User: The target is a bacterial Ada DNA repair metal-binding domain-containing protein: MELLRSDGARWNAMVNKRLDGLDPFVIAVRTTGIYCRVGCPARTPHRENIVFMDSAGQAREAGFRACKRCRPDAGDLSPWRSARDR

The starting antibody Fv, numbered sequentially along each chain, is: VH: EVQLVESGGALVQPGRSLRLSCAASGFTINKAAMHWVRQAPGKGLEWVSGIKGYDVLKGYADSVKGRFTISRDNAKNSLYLQVNSLRAEDTALYYCVKQQVITGPGGNPPYILHYWGQGTLVTVSS VL: DIVMTQFPLSLPVTPGEPASISCRSSQSVLDYNGDNLLDWYLQKPGQSPQLLIYLASNRASGVPDRFSGSGSGTDFTLKISRVEAEDVGVYYCMQSLANRTFGQGTRLEIK

In silico complex, binder last:
């Protein structure tokens, strides 16, 4: 599907923590119906349950709800960082 | 403007099959979460099936699981419900429904069943 | 499927009086975000259902403040502080945690 472009690249960038230079994206999780920022602390779903989406808007329209922990609907889609990691 | 027009309902004998169609306009159906909801004459609402945008997940009520299949044709901007092995209890008006995200202040926006078609009637008579 | 049970199923009300409708789910409808995925709809005679309350307690746009929702987990209540003639119809609760399930409906009528 043309809107799920480069899922392999997005997965590899996420796993290898090399997100510089990539357009922002969100992680939609089939099993929970929730979408998250890259690096969300709430859970680490299996890849088979992950759908990469280009934006919060795309994920919402598709029927996913925003994670309240990582707040992917709060504008900037930079990877989630805890206060401790600063 | 969002519009949903259902068709394909008919009077049929038990055990037969139909394909219900919903022509959508005012939005791109592939991107949206869509549902089928039915209402038997004089009875309450029953959710039948749903499909998330980009076909990433489909769901079915226990009463229709294994007999009904939800799908869409993006080129025709249409939603379908294949209804097989029809029973008398499947007699109902079948609504095509678009899920809507309503933007507002704060946290998660509501995900509501907002746009409803006029319905298409399936009558299963033995 | 999560079963939604409404009570009462028939609710005759004198205009100006309060009304209360209960909805119970067979299992918790609380998601891992802490939201109760429970909505209330009104179907007026001859019309499509329309949203009243979402996420247990939030009024939809244009819904009068005499409508309020409350509850958590498995037990939910819709209240109308002063029933008006335009409130006649069938009220449904619906869970959206696991697929969707409507309650049986509560028919509100003016007596």
């Amino acid at each position: 599907m043309e809107l799920l472009r480069s899922d392999g690249a997005r997965w590899n960038a996420m796993v290898n923590k090399r997100l510089d230079g990539l357009d922002p994206f969100v992680i939609a999780v089939r099993t929970t119906g929730i979408y998250c920022r890259v690096g969300c602390p709430a859970r680490t779903p299996h890849r088979e349950n992950i759908v990469f989406m280009d934006s919060a808007g795309q994920a919402r329209e598709a029927g996913f709800r925003a994670c309240k922990r990582c707040r992917p609907d709060a504008g900037d889609l930079s990877p989630w960082r805890s206060a401790r990691d600063r | 403007e969002v519009q949903l027009v259902e068709s394909g309902g008919a009077l049929v004998q038990p055990g037969r099959s139909l394909r219900l169609s919903c022509a959508a306009s005012g939005f791109t159906i592939n991107k949206a979460a869509m549902h089928w909801v039915r209402q038997a004459p004089g009875k309450g609402l029953e959710w039948v099936s749903g499909i998330k945008g980009y076909d990433v997940l489909k769901g079915y009520a226990d009463s229709v699981k294994g007999r009904f299949t939800i799908s869409r044709d993006n080129a025709k901007n249409s939603l379908y419900l294949q209804v097989n092995s029809l029973r008398a209890e499947d007699t109902a008006l079948y609504y095509c429904v678009k899920q809507q995200v309503i933007t507002g202040p704060g946290g998660n926006p509501p995900y509501i069943l907002h746009y409803w078609g006029q319905g298409t009637l399936v009558t299963v008579s033995s | 499927d999560i079963v939604m049970t409404q009570f009462p199923l028939s609710l005759p009300v004198t205009p100006g009086e309060p009304a209360s409708i209960s909805c119970r789910s067979s299992q918790s409808v609380l998601d891992y975000n802490g939201d109760n995925l429970l909505d209330w709809y009104l179907q007026k005679p001859g019309q499509s259902p329309q949203l009243l309350i979402y996420l247990a307690s939030n009024r939809a746009s244009g819904v009068p403040d005499r409508f309020s929702g409350s509850g958590s987990g498995t037990d939910f209540t819709l209240k109308i502080s002063r029933v008006e003639a335009e409130d006649v119809g069938v009220y449904y609760c619906m869970q959206s945690l696991a697929n969707r399930t409507f309650g049986q409906g509560t028919r509100l009528e003016i007596k």

Model: Every structure here is a computed model and every binding outcome a prediction, not a measurement.

User: The first round is heavy-chain A32Y, where alanine only grazes target Glu61. Is this variant predicted to bind more strongly than the starting design?

Model: No, more weakly. Tyr32 rests against Glu61, but heavy-chain Lys31 loses its own contact there. The ring may crowd the loop, and it is not kept.

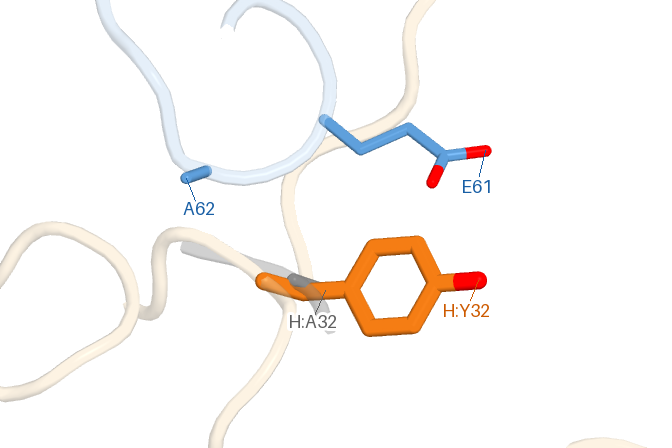
Heavy-chain A32Y near target Glu61 and Ala62, with the old side chain gray, the new orange and target residues blue. Here and below, any dashes link polar atoms that lie close in one sampled model; the text goes by what most predictions agree on, which may be fewer bonds.

User: Next come heavy-chain G53Q and light-chain D31E. Gly53 shares a backbone hydrogen bond with target Ala62, and Asp31 forms a salt bridge with target Arg65. Does predicted binding get worse or better?

Model: Far worse, most likely, and no reliable binding arrangement emerges. The close backbone approach may leave no room for glutamine, though the longer acid could also be responsible. Both are dropped.

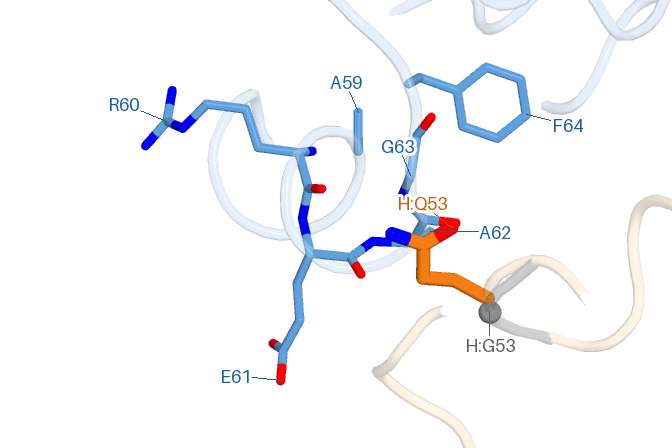
Heavy-chain G53Q, overlaid on the earlier pose, beside target Glu61, Ala62 and Gly63.

User: Consider heavy-chain Y111F with light-chain N33Q. Tyr111 lies against target Arg60, Phe64 and Arg65 and hydrogen-bonds to Phe64's backbone. Asn33 touches target Cys67 and Lys68 and bonds to the Ala66 and Lys68 backbone. Is this a predicted downgrade?

Model: No, an upgrade, and it becomes the working design. Phe111 gives up the hydrogen bond and covers target Gly63, Phe64 and Arg65. Gln33 preserves asparagine's contacts and also reaches target Ile34. That reach may help, but the two effects cannot be separated.

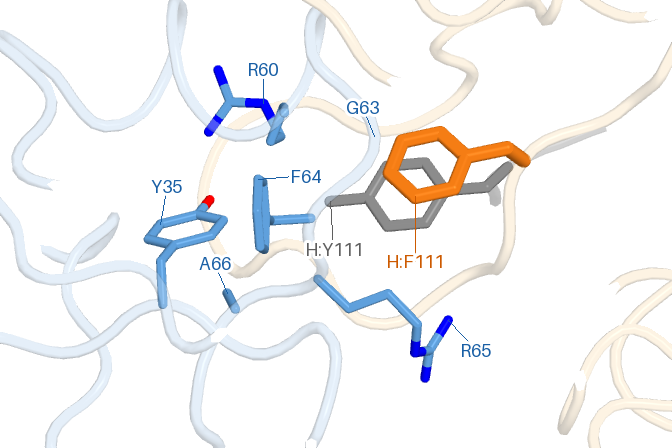
Heavy-chain Y111F among target Arg60, Gly63, Phe64 and Arg65.

User: Light-chain Tyr32 now leans on target Ile34 and Arg43. Does Y32D bind more tightly in the model?

Model: Yes, more tightly, so it joins the working design. Asp32 forms a salt bridge with Arg43, and light-chain Asp35 settles against target Lys68. An opposite charge seems to suit this basic patch better than a ring.

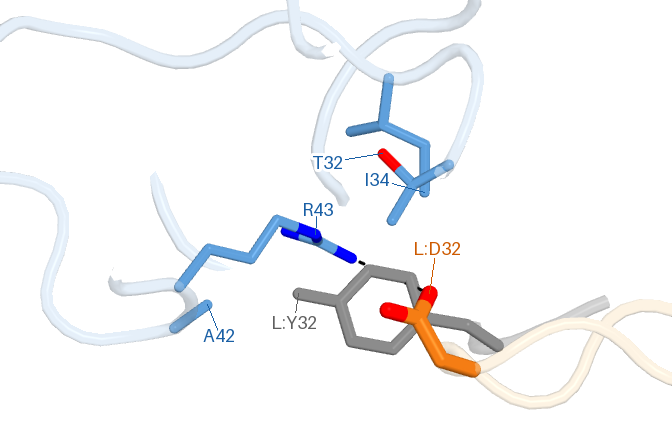
Light-chain Y32D near target Ile34 and Arg43.

User: Take heavy-chain G53Y with light-chain Q33P. Gly53 bonds to target Ala62, while Gln33 touches target Ile34, Cys67 and Lys68 and hydrogen-bonds to Arg43 and the Ala66 and Lys68 backbone. Is the prediction better, worse or the same?

Model: Much worse, without a dependable model of the complex, so neither stays. Tyrosine may not fit in glycine's place, and proline cannot donate glutamine's hydrogen bonds. Either could explain it.

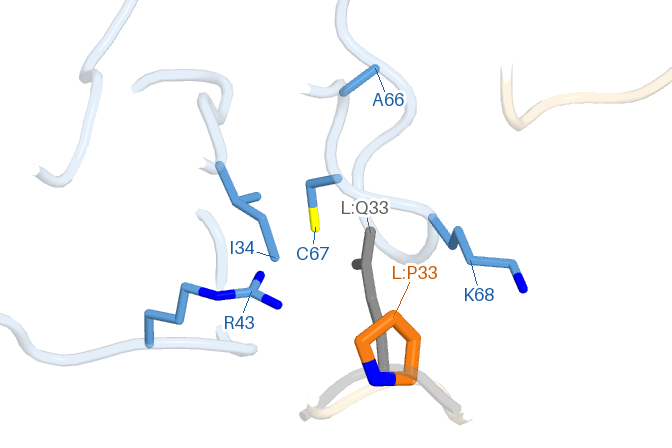
Light-chain Q33P, overlaid on the earlier pose, near target Arg43, Ala66 and Lys68.

User: Heavy-chain Gln100 has no consistent contact with the target. Is Q100K predicted to be a stronger binder than the working design?

Model: No, about equivalent. Lysine finds no lasting partner either, which probably explains why its charge matters little. Gln100 stays.

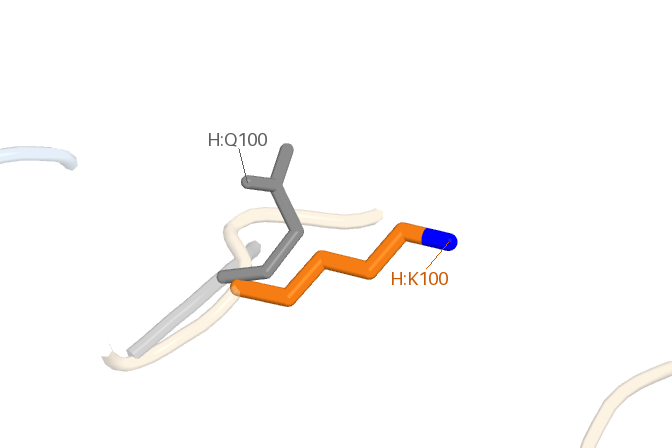
Heavy-chain Q100K, with no target residue close enough to draw.

User: What about heavy-chain V56M with light-chain L37D? Val56 touches target Val51 and Phe64, and its backbone bonds to target Arg30. Leu37 rests on target Arg65. Does modelled binding worsen or improve?

Model: It most likely worsens, and both are discarded. Met56 touches all three of valine's partners but loses the hydrogen bond. Asp37 hardly reaches Arg65, and light-chain Asp31 and Asp32 lose their salt bridges. A further acid may unsettle this already acidic loop, though methionine could contribute.

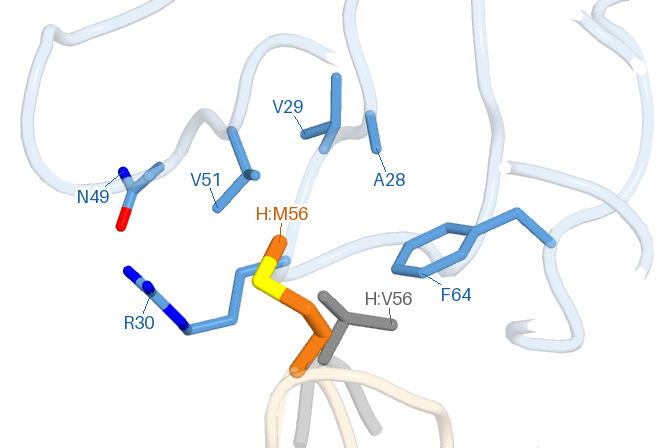
Heavy-chain V56M near target Arg30, Val51 and Phe64, with the old binder overlaid on the new pose.

User: Light-chain Q33D alone replaces the glutamine that spans target Ile34, Arg43 and Ala66 to Lys68. Should we expect a downgrade?

Model: Yes, a predicted downgrade, so Gln33 remains. Aspartate only brushes Lys68, and several heavy-chain contacts rearrange. Despite the positive charges nearby, this position appears to need an amide, which can donate hydrogen bonds to the target's backbone.

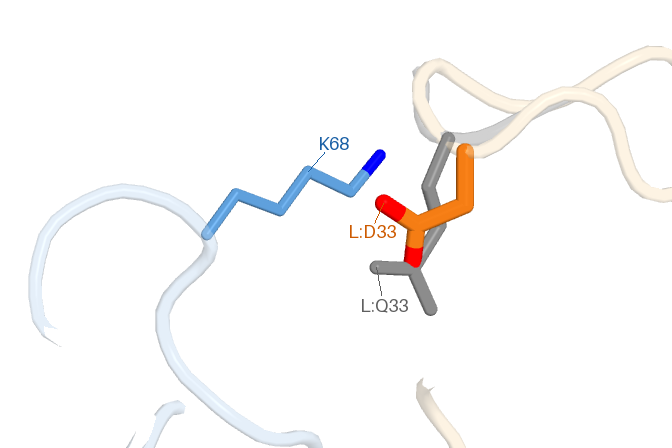
Light-chain Q33D beside target Lys68, with the old binder overlaid on the new pose.

User: Light-chain Asp32 and Asp35 form salt bridges with target Arg43 and Lys68, respectively. Does D32Q with D35Q bind more tightly in the predictions?

Model: No, far less tightly, and both aspartates stay. Gln32 turns to Lys68, touching it and making a backbone hydrogen bond, while Gln35 has no stable contact. Losing both charge pairs is the likely cause, although their shares are unknown.

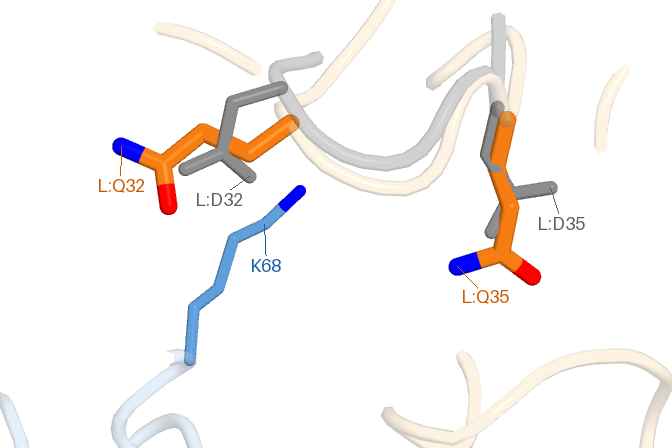
Light-chain D32Q and D35Q near target Lys68, with the old binder overlaid on the new pose.

User: Now heavy-chain V101A and F111L. Val101 touches target Arg60, and Phe111 covers target Gly63, Phe64 and Arg65. Is predicted binding better, worse or the same?

Model: Better, and both enter the working design. Ala101 and Leu111 touch the same residues as their predecessors, so the contacts do not explain the gain. Smaller side chains may simply fit more comfortably.

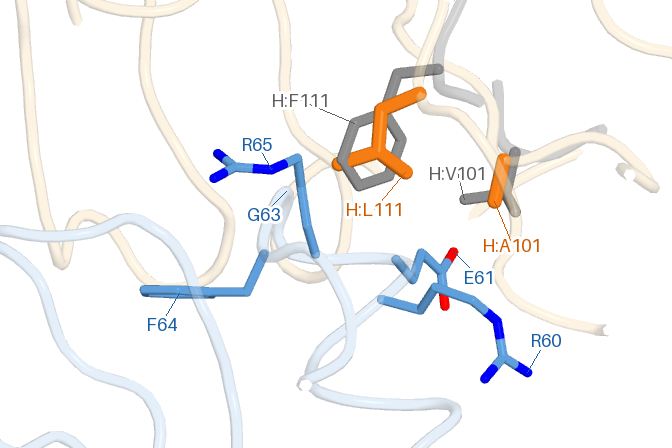
Heavy-chain V101A and F111L near target Arg60, Gly63, Phe64 and Arg65.

User: Heavy-chain Lys52 bonds to the backbone of target Gly63 and lies against Phe64, while heavy-chain Gly104 has no regular partner. Is K52M with G104P a stronger binder in the model?

Model: No, roughly equivalent, and neither is adopted. Met52 lacks the hydrogen bond but touches target Ala62, Gly63 and Phe64, so nonpolar contact may compensate. Pro104 has no regular partner either.

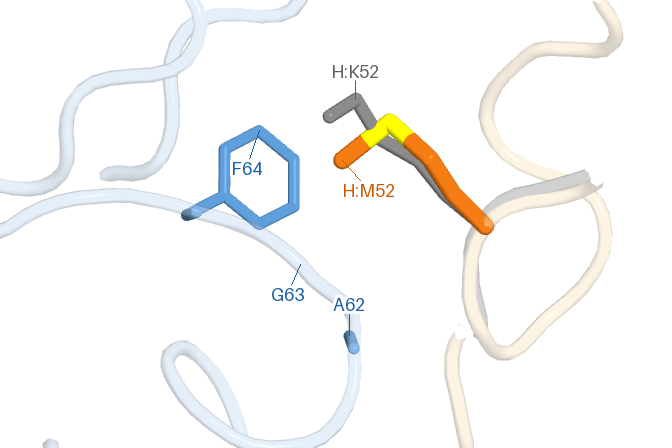
Heavy-chain K52M beside target Ala62, Gly63 and Phe64.

User: Suppose heavy-chain Q100K is paired with G104P, at two positions lacking persistent target contacts. Does predicted binding get worse or better?

Model: Most likely neither, so the working design stands. Neither new residue engages the target steadily. Heavy-chain Gly106 and Asn108 gain contacts with target Arg71 and Lys68, and heavy-chain Lys31 loses one with target Glu61, without apparent net benefit.

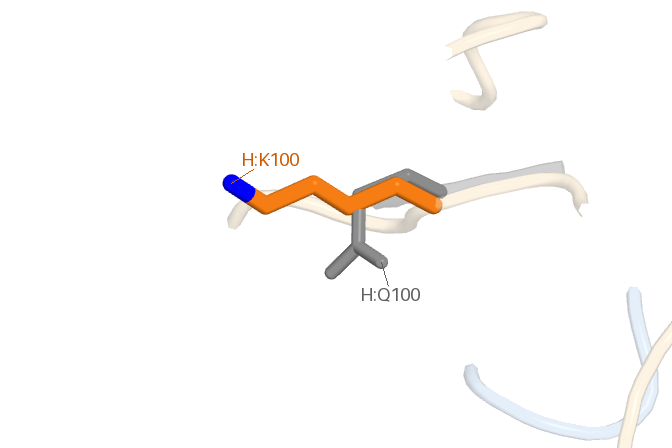
Heavy-chain Q100K, with no target residue within drawing range.

User: Another round combines heavy-chain Q100K with L111F. Gln100 has no firm contact, and Leu111 covers target Gly63, Phe64 and Arg65. Is that a predicted downgrade?

Model: Yes, a downgrade, and it is set aside. Lys100 remains unengaged, while Phe111 adds target Arg60 to leucine's contacts. Since Q100K makes little difference in other rounds, the ring is the likelier cause. Touching more residues need not mean fitting better.

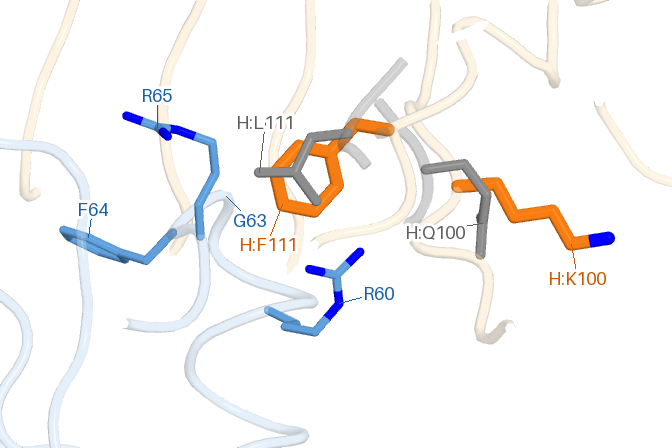
Heavy-chain L111F and Q100K, with target Arg60, Gly63, Phe64 and Arg65.

User: Heavy-chain Ala101 touches target Arg60, and light-chain Asp31 pairs with target Arg65. Is heavy-chain A101D with light-chain D31Y expected to bind more tightly?

Model: No, much less tightly in the model, and neither is kept. Asp101 gains a salt bridge with Arg60, but Tyr31 trades the Arg65 bridge for a hydrogen bond to target Ala66's backbone. The binder shifts, and heavy-chain Leu111 and light-chain Gln33 lose contacts. The new charge pair apparently cannot offset this disruption, which either mutation might cause.

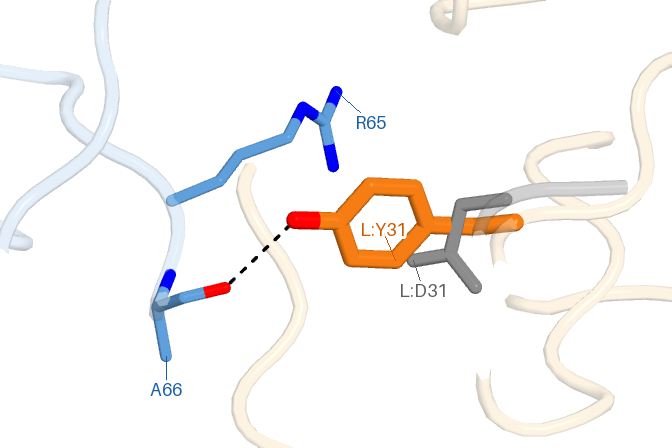
Light-chain D31Y near target Arg65 and Ala66, with the old binder overlaid on the new pose.

User: Try heavy-chain K31I with light-chain Q33S. Lys31 touches target Glu61 and shares a backbone hydrogen bond with Ala62, while Gln33 spans target Ile34, Arg43 and Ala66 to Lys68. Is the prediction better, worse or the same?

Model: Far worse, with no trustworthy pose, so both are dropped. Serine is probably too short to replace glutamine's bonds, and isoleucine may suit acidic Glu61 poorly. Neither is tested alone.

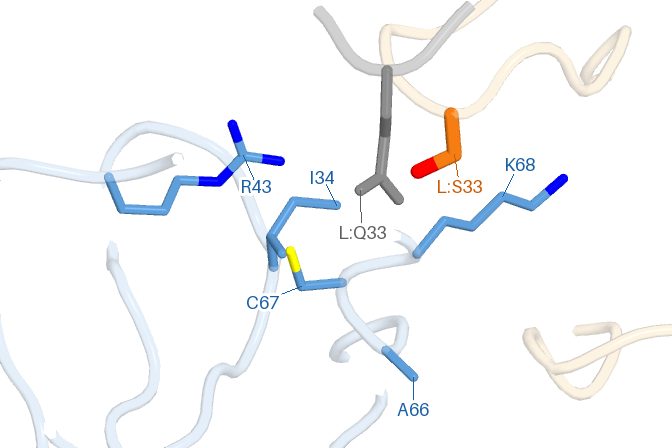
Light-chain Q33S near target Ile34, Arg43, Ala66, Cys67 and Lys68.

User: Which design is best overall, and what does this target want?

Model: The best carries heavy-chain V101A and Y111L with light-chain Y32D and N33Q. It is predicted to bind far better than the start, with moderate confidence in its interface: VH: EVQLVESGGALVQPGRSLRLSCAASGFTINKAAMHWVRQAPGKGLEWVSGIKGYDVLKGYADSVKGRFTISRDNAKNSLYLQVNSLRAEDTALYYCVKQQAITGPGGNPPLILHYWGQGTLVTVSS VL: DIVMTQFPLSLPVTPGEPASISCRSSQSVLDDQGDNLLDWYLQKPGQSPQLLIYLASNRASGVPDRFSGSGSGTDFTLKISRVEAEDVGVYYCMQSLANRTFGQGTRLEIK

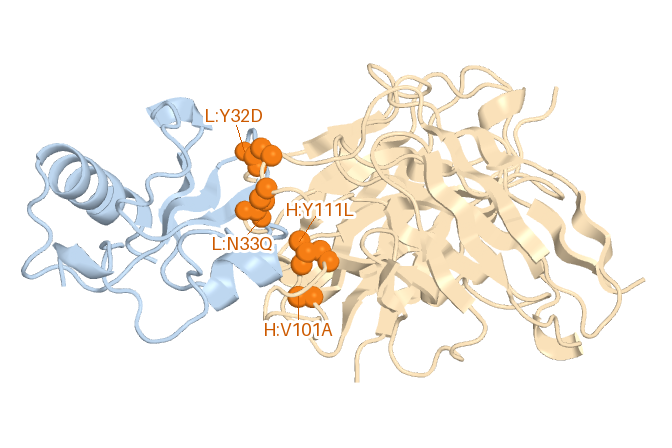
The final complex, with the target pale blue, the binder pale orange and the changed side chains as orange spheres.

The predictions favor light-chain aspartates at 31, 32 and 35, facing target Arg65, Arg43 and Lys68. Among them, light-chain Gln33 supplies a neutral amide for the target's backbone, and Leu37 rests on Arg65.

On the heavy chain, they favor modest nonpolar side chains: Leu111 over target Gly63 to Arg65, Ala101 beside Arg60, and Val56 against Val51 and Phe64. Heavy-chain Lys31, Ala33 and Gly53 hold target Glu61 and Ala62 through backbone bonds, while heavy-chain Tyr54 bonds to target Gln58. The mutations tried at heavy-chain 52, 100 and 104 change little.

The models argue against bulk at heavy-chain 32 or 53, removing the light-chain salt bridges, and adding acids at light-chain 33 or 37. Of these, only heavy-chain A32Y and light-chain Q33D are tested singly, so the other cautions are less certain.